# Fitting a nanobody to an Hpt domain protein

A helical surface poses an awkward chemical problem. Most of its backbone hydrogen bonds are already satisfied, so a binder must work largely with side chains, matching their shapes while paying for any polar group it takes out of water. The surface in this case belonged to an Hpt domain-containing protein from Azonexus, and the binder was a 114-residue nanobody.

Target sequence: MYFIVKGSACPMRYANPGGAGFFTNLQPCWPAIRENLTVFNQDNANGKMLIPGELEGFDVAAAVERMLDRPELWWQAVGLFVTHFSDWPSRWRGALGDDAAERRQVHALRSAAENVGAVRLAAAAARLESALQRRLAGREESISDDWRDDLMAAYLAAMAAVAGVGPAGNS

Starting nanobody: QVQLQESGGGLVQAGGSLRLSCAASGSILSNAFAGWYRQAPGKQREFVAISNDETAYYAGSVKGRFTISRDNAKNTVYLQMNSLEPEDTAVYYCNVWQGMVSYWGQGTQVTVSA

Every structure and binding effect here was computed, and none was measured. Residues are numbered sequentially along each chain, without an antibody numbering scheme. A script chose the mutations and made each variant from the running best. At first that was the starting nanobody, which could not be placed reliably on the target.

## I50V/S102D

What I50V/S102D did to predicted binding was weaken it. The mutations shortened a branched side chain in the binder's second recognition loop, CDR2, and put a negative charge into CDR3. Neither parent nor variant had a dependable position on the target, so contacts could not explain the loss.

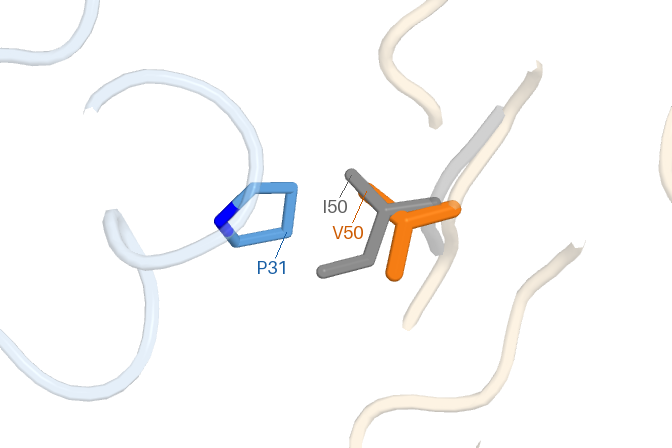
I50V overlaid near target P31, with the old side chain in gray, the new one in orange and the target in blue. The close-ups each come from a single predicted structure, whose polar contacts are dashed; a bond that most other predictions lack is treated as absent in the text.

## T55V/Y57N

With T55V/Y57N made, recognition of the target was expected to deteriorate. In CDR2, valine replaced threonine's hydroxyl with a methyl group, and a small amide replaced an aromatic ring. The binding geometry remained uncertain, and the starting design stayed the running best.

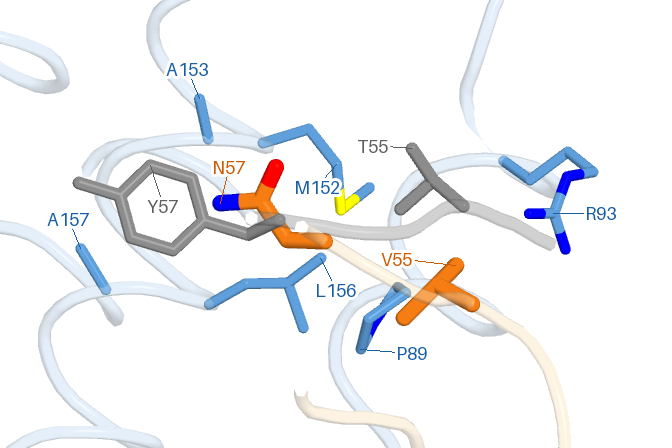
Y57N and T55V with target P89, R93, M152, A153, L156 and A157.

## A56G/G99V/S102A

Bearing A56G/G99V/S102A, the nanobody was predicted to bind less strongly. CDR2 gained a flexible glycine, while CDR3 lost both a glycine and a hydroxyl. The loops may have preferred different shapes as a result, but there was no trustworthy complex in which to check.

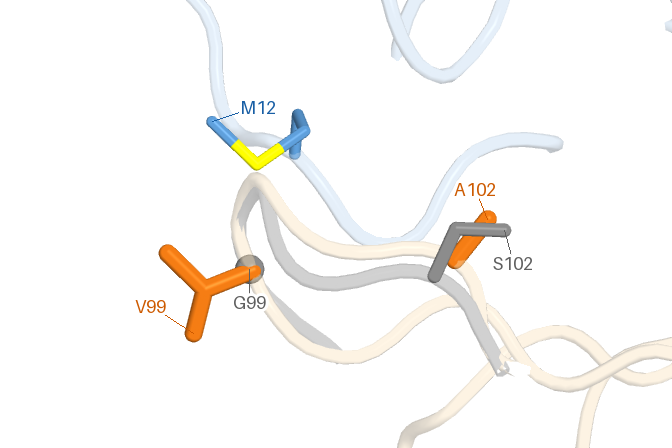
G99V and S102A overlaid near target M12.

## F33M/A56L

Modelled binding after F33M/A56L was weaker. A flexible thioether replaced a rigid ring in CDR1, and a methyl group in CDR2 grew into a branched chain. Both positions stayed hydrophobic, and with the docking unresolved, the cause of the loss was unclear.

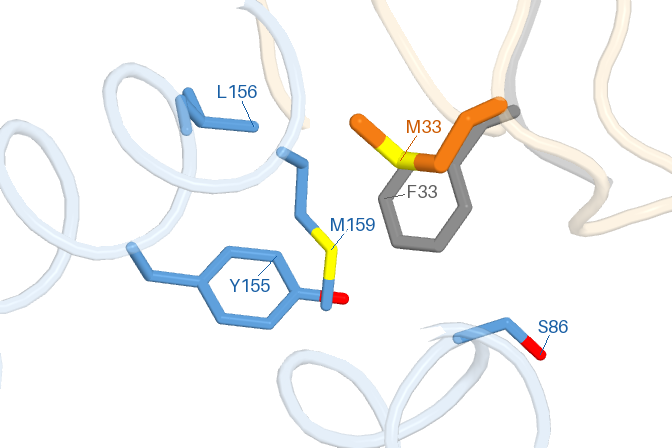
F33M with target S86, Y155, L156 and M159.

## A56I/M100L

Next came A56I/M100L, a variant computed to bind more weakly than the running best. It added bulk beside the CDR2 backbone and exchanged one greasy CDR3 side chain for another. Neither residue could be assigned a target partner with confidence.

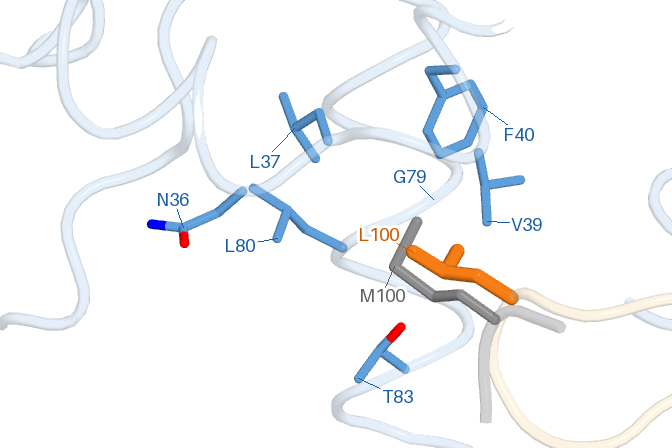
M100L with target N36, L37, V39, F40, G79, L80 and T83.

## T55G/Y57V

Introduced into the running best, T55G/Y57V produced a loss in predicted binding. CDR2 gave up one side chain entirely and traded a broad ring for a short, branched group. The nanobody's placement was still doubtful, and the pair was dropped.

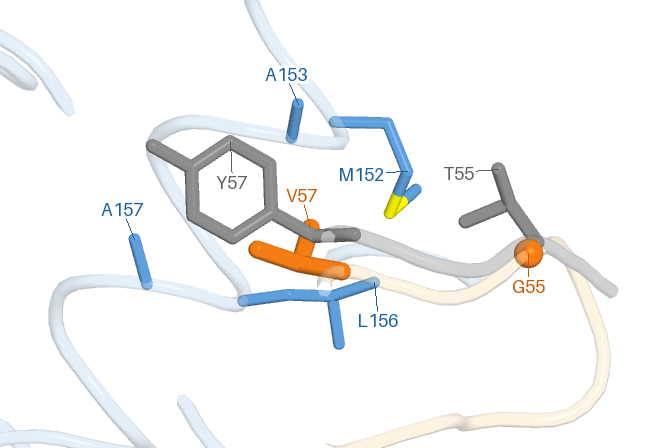
Y57V and T55G with target M152, A153, L156 and A157.

## T55G/Y57F

What T55G/Y57F did to computed binding was leave it about as it was, so the starting design remained the running best. This variant differed from the previous one only at binder position 57, which suggested that phenylalanine suited that spot better than valine. A ring may have offered more packing surface, although neither variant docked clearly enough to show it.

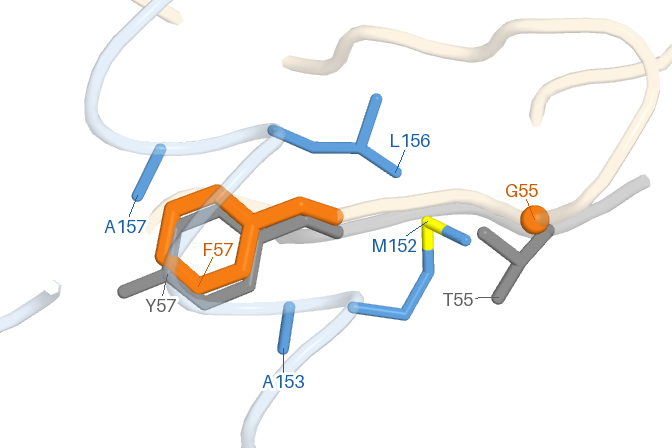
Y57F and T55G with target M152, A153, L156 and A157.

## I50M/Y57D/N95L

Once I50M/Y57D/N95L was made, predicted recognition deteriorated. CDR2 received a more flexible hydrophobic chain and a carboxylate in place of a ring, while CDR3 lost an amide capable of hydrogen bonding. No credible interface emerged to help separate these effects.

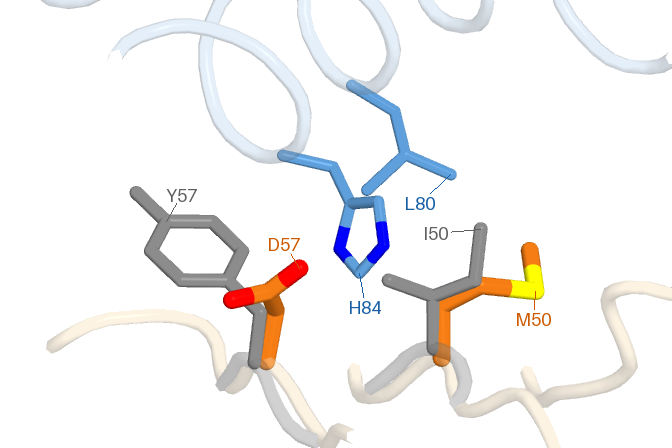
Y57D and I50M overlaid near target L80 and H84.

## F33I/Y57W

Carrying F33I/Y57W, the nanobody was expected to bind less strongly. CDR1 lost an aromatic ring and CDR2 acquired a larger one. The complex was too uncertain to implicate either mutation, and the starting sequence again stood.

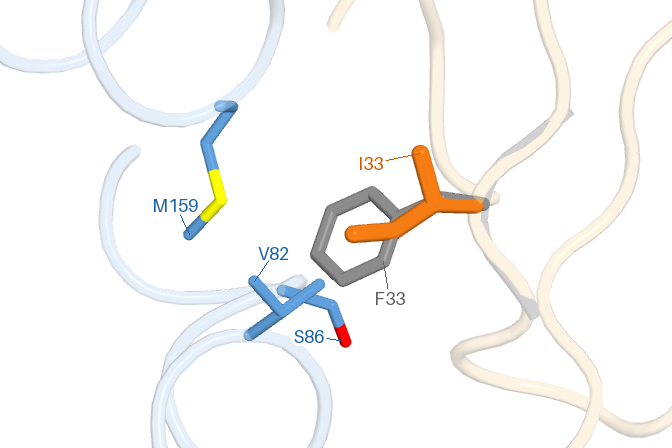
F33I overlaid near target V82, S86 and M159.

## T55Y/M100R

Predicted binding after T55Y/M100R was far stronger, and this variant became the running best. Unlike its parent, it took a well-defined position on the target. Y55 in CDR2 lay against target M152, and R100 in CDR3 rested on target T83.

Aromatic rings pair well with methionine's polarizable sulfur, and arginine offers a long stem for packing with a tip that can stay hydrated. Either could have helped, but the mutations arrived together, so neither earned the credit alone.

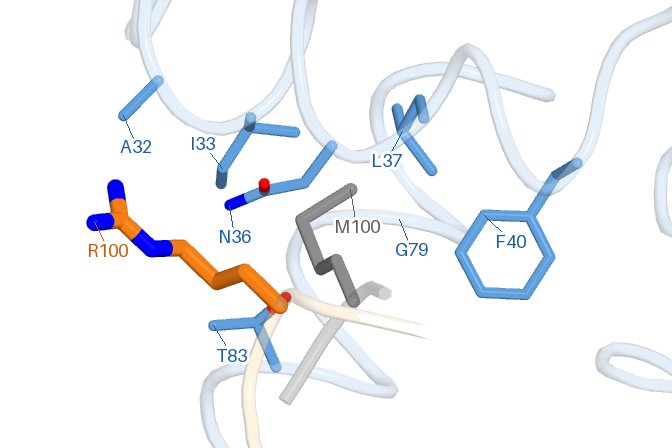
M100R with target A32, I33, N36, L37, F40, G79 and T83.

## F33V/E54L/Y57E

On evaluation, F33V/E54L/Y57E was predicted to bind far more weakly than the running best. Beforehand, F33 in CDR1 had nestled against target S86, Y155, L156 and M159. In CDR2, E54 had formed a salt bridge with target R93, while Y57 had covered target A153, L156 and A157 and hydrogen-bonded to target R120.

The variant could no longer be placed reliably. Removing two rings and a charge pair, while bringing a carboxylate to a largely nonpolar patch, plausibly cost too much at once.

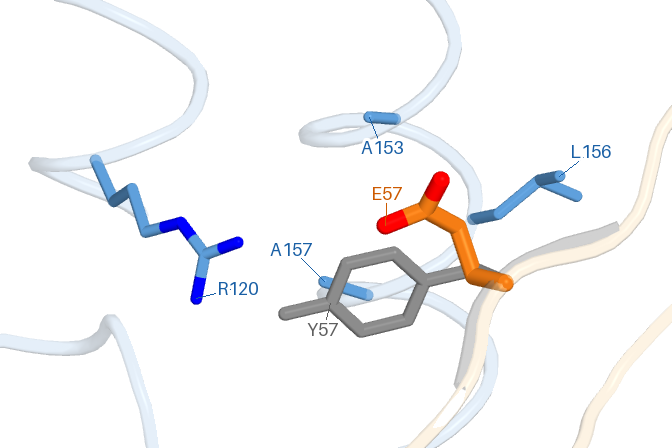
Y57E overlaid near target R120, A153, L156 and A157.

## N31G/D53E

Added to the running best, N31G/D53E produced a gain in modelled binding, and both mutations were carried forward. Neither position 31 in CDR1 nor position 53 in CDR2 touched the target consistently, before or after, so contacts did not explain the gain. Glycine's backbone freedom or glutamate's extra reach may have acted indirectly.

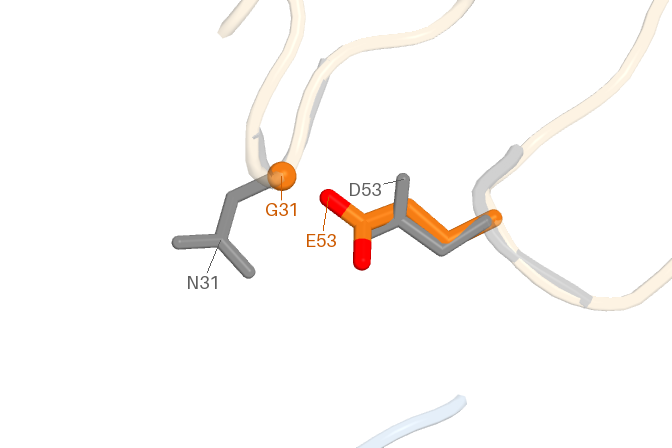
N31G and D53E, with no target residue near enough to be drawn.

## I50Y/Y57L

What I50Y/Y57L did to predicted binding was weaken it sharply. In CDR2, I50 had fitted against target L156, M159 and A160, and Y57 had spanned target A153, L156 and A157 while touching and hydrogen-bonding to target R120. Afterwards, the defined binding geometry was gone. Tyrosine may have been too bulky or polar at position 50, and leucine at 57 could supply neither a flat face nor a hydroxyl.

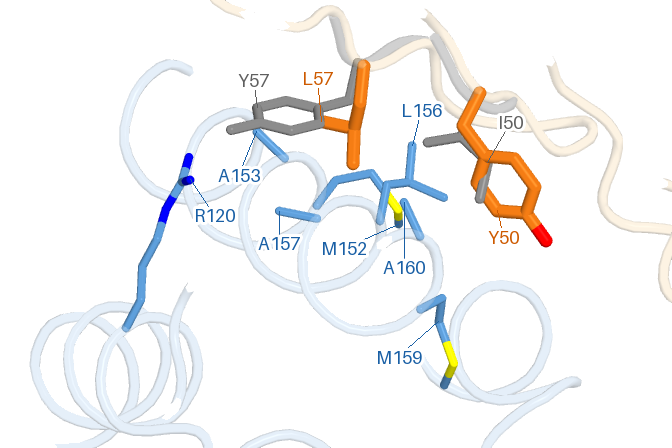
Y57L and I50Y overlaid near target R120, M152, A153, L156, A157, M159 and A160.

## F33Y/N52V

With F33Y/N52V in place, recognition was expected to deteriorate greatly. F33 in CDR1 had sat among target S86, Y155, L156 and M159, and N52 in CDR2 had also leaned on target L156. The variant found no convincing placement. Perhaps the added hydroxyl lacked room or a partner, or valine's branching disturbed CDR2. The pair was discarded.

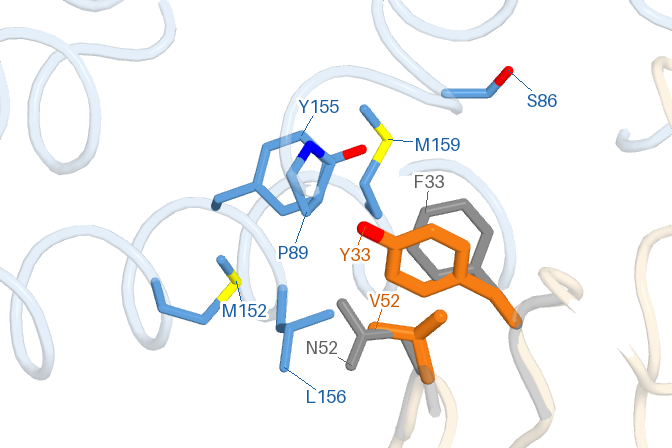
F33Y and N52V overlaid near target S86, P89, M152, Y155, L156 and M159.

## Y57F/G99K

Bearing Y57F/G99K, the nanobody was computed to bind much less strongly, and its position became uncertain. Phenylalanine lacked the hydroxyl through which binder Y57 had bonded to target R120. In CDR3, a long, charged lysine replaced a glycine that had only grazed target T83 and S86.

The missing hydrogen bond or crowding by lysine could have been responsible. Y57F had appeared earlier in a roughly neutral variant, but that parent had no established interface to lose.

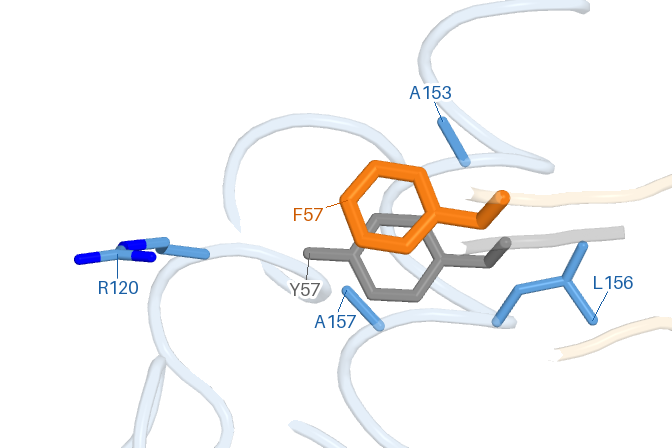
Y57F with target R120, A153, L156 and A157.

## F33Y/Y57F/N95Q

Modelled binding after F33Y/Y57F/N95Q was far weaker, so the running best stood. The binder gained a hydroxyl on the ring facing target Y155, L156 and M159, and lost the one that reached target R120. In CDR3, N95 had just brushed target A163 before being lengthened. No reliable contacts remained. F33Y and Y57F had now each recurred in a large loss, which cast suspicion on both, though neither was tested alone.

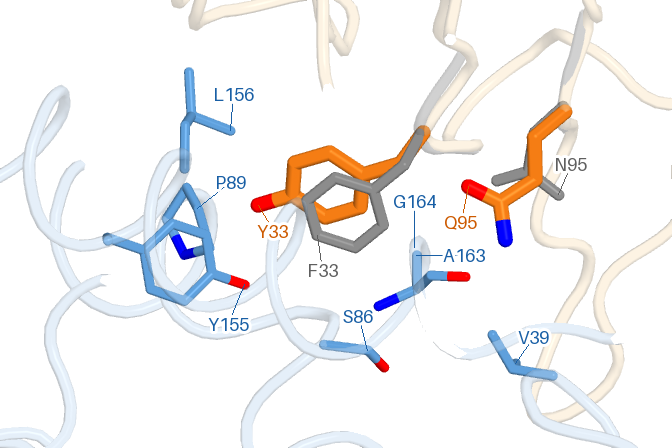
F33Y and N95Q overlaid near target V39, S86, P89, Y155, L156, A163 and G164.

## W97L/Q98K/G99N

When W97L/Q98K/G99N was evaluated, it was predicted to bind more strongly than the running best, which it replaced. All three mutations lay in CDR3. Binder W97 had pressed against target M159 and A163, whereas the smaller L97 met target V82 and A163. Position 98 made no lasting contact in either form, and N99 gave up glycine's light touch on target T83 and S86.

The nanobody also shifted. Its N95 gained a hydrogen bond to the backbone of target A163, and its R100 gained packing against target G79 and a backbone-to-backbone hydrogen bond with target F40. The benefit may therefore have come from reseating the loop, with no single mutation shown to be responsible.

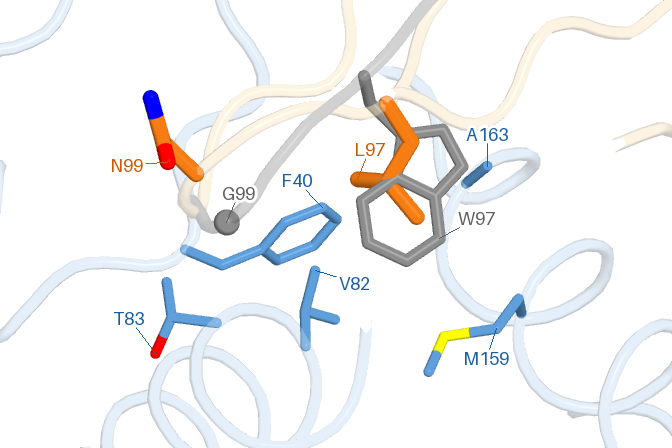
W97L and G99N overlaid near target F40, V82, T83, M159 and A163.

## N31G/D53E/T55Y/W97L/Q98K/G99N/M100R

These accumulated mutations made up the overall best design. It had a confidently modelled interface and was predicted to bind far better than the starting nanobody.

Final sequence: QVQLQESGGGLVQAGGSLRLSCAASGSILSGAFAGWYRQAPGKQREFVAISNEEYAYYAGSVKGRFTISRDNAKNTVYLQMNSLEPEDTAVYYCNVLKNRVSYWGQGTQVTVSA

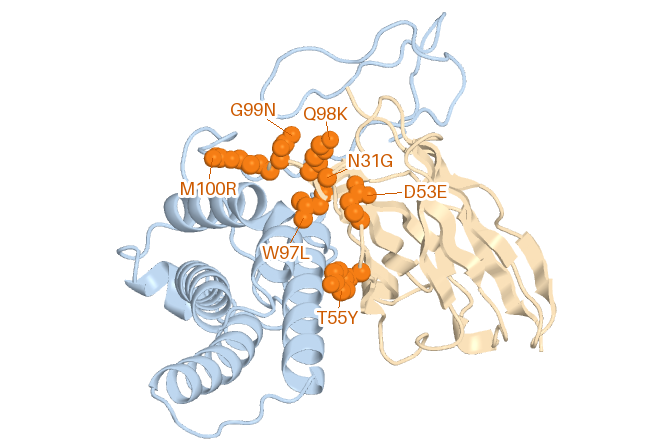
The whole final complex, with the target in pale blue, the binder in pale orange and side chains that differ from the start as orange spheres.

## What this target wanted from a binder

The predictions favored hydrophobic cover for the target helix running through M152, L156, M159 and A160. The binder supplied a plain aromatic ring at F33, a branched aliphatic chain at I50 and tyrosines at 55 and 57. Two target arginines had polar partners: R93 paired with the carboxylate of binder E54, and R120 hydrogen-bonded to binder Y57.

In CDR3, the favored combination included a medium-sized hydrophobic residue at 97 and a long arginine at 100, lying along target G79, L80 and T83 and bonding through its backbone to target F40. The binder's small polar N95 and S102 both bonded to the backbone of target A163. Its framework contributed too, with F47 against target A160, Y37 bonded to that residue's backbone, and both Y37 and W104 over target G164.

The predictions disfavored combinations that shrank or hydroxylated binder F33, enlarged I50, replaced N52 with valine, removed the charge of E54, put lysine at 99, or took the ring or hydroxyl from Y57 once the interface had formed. Because mutations came in groups, each individual warning remained an inference. After that interface appeared, the predicted gains came from leaving those core contacts intact and varying loop residues around them.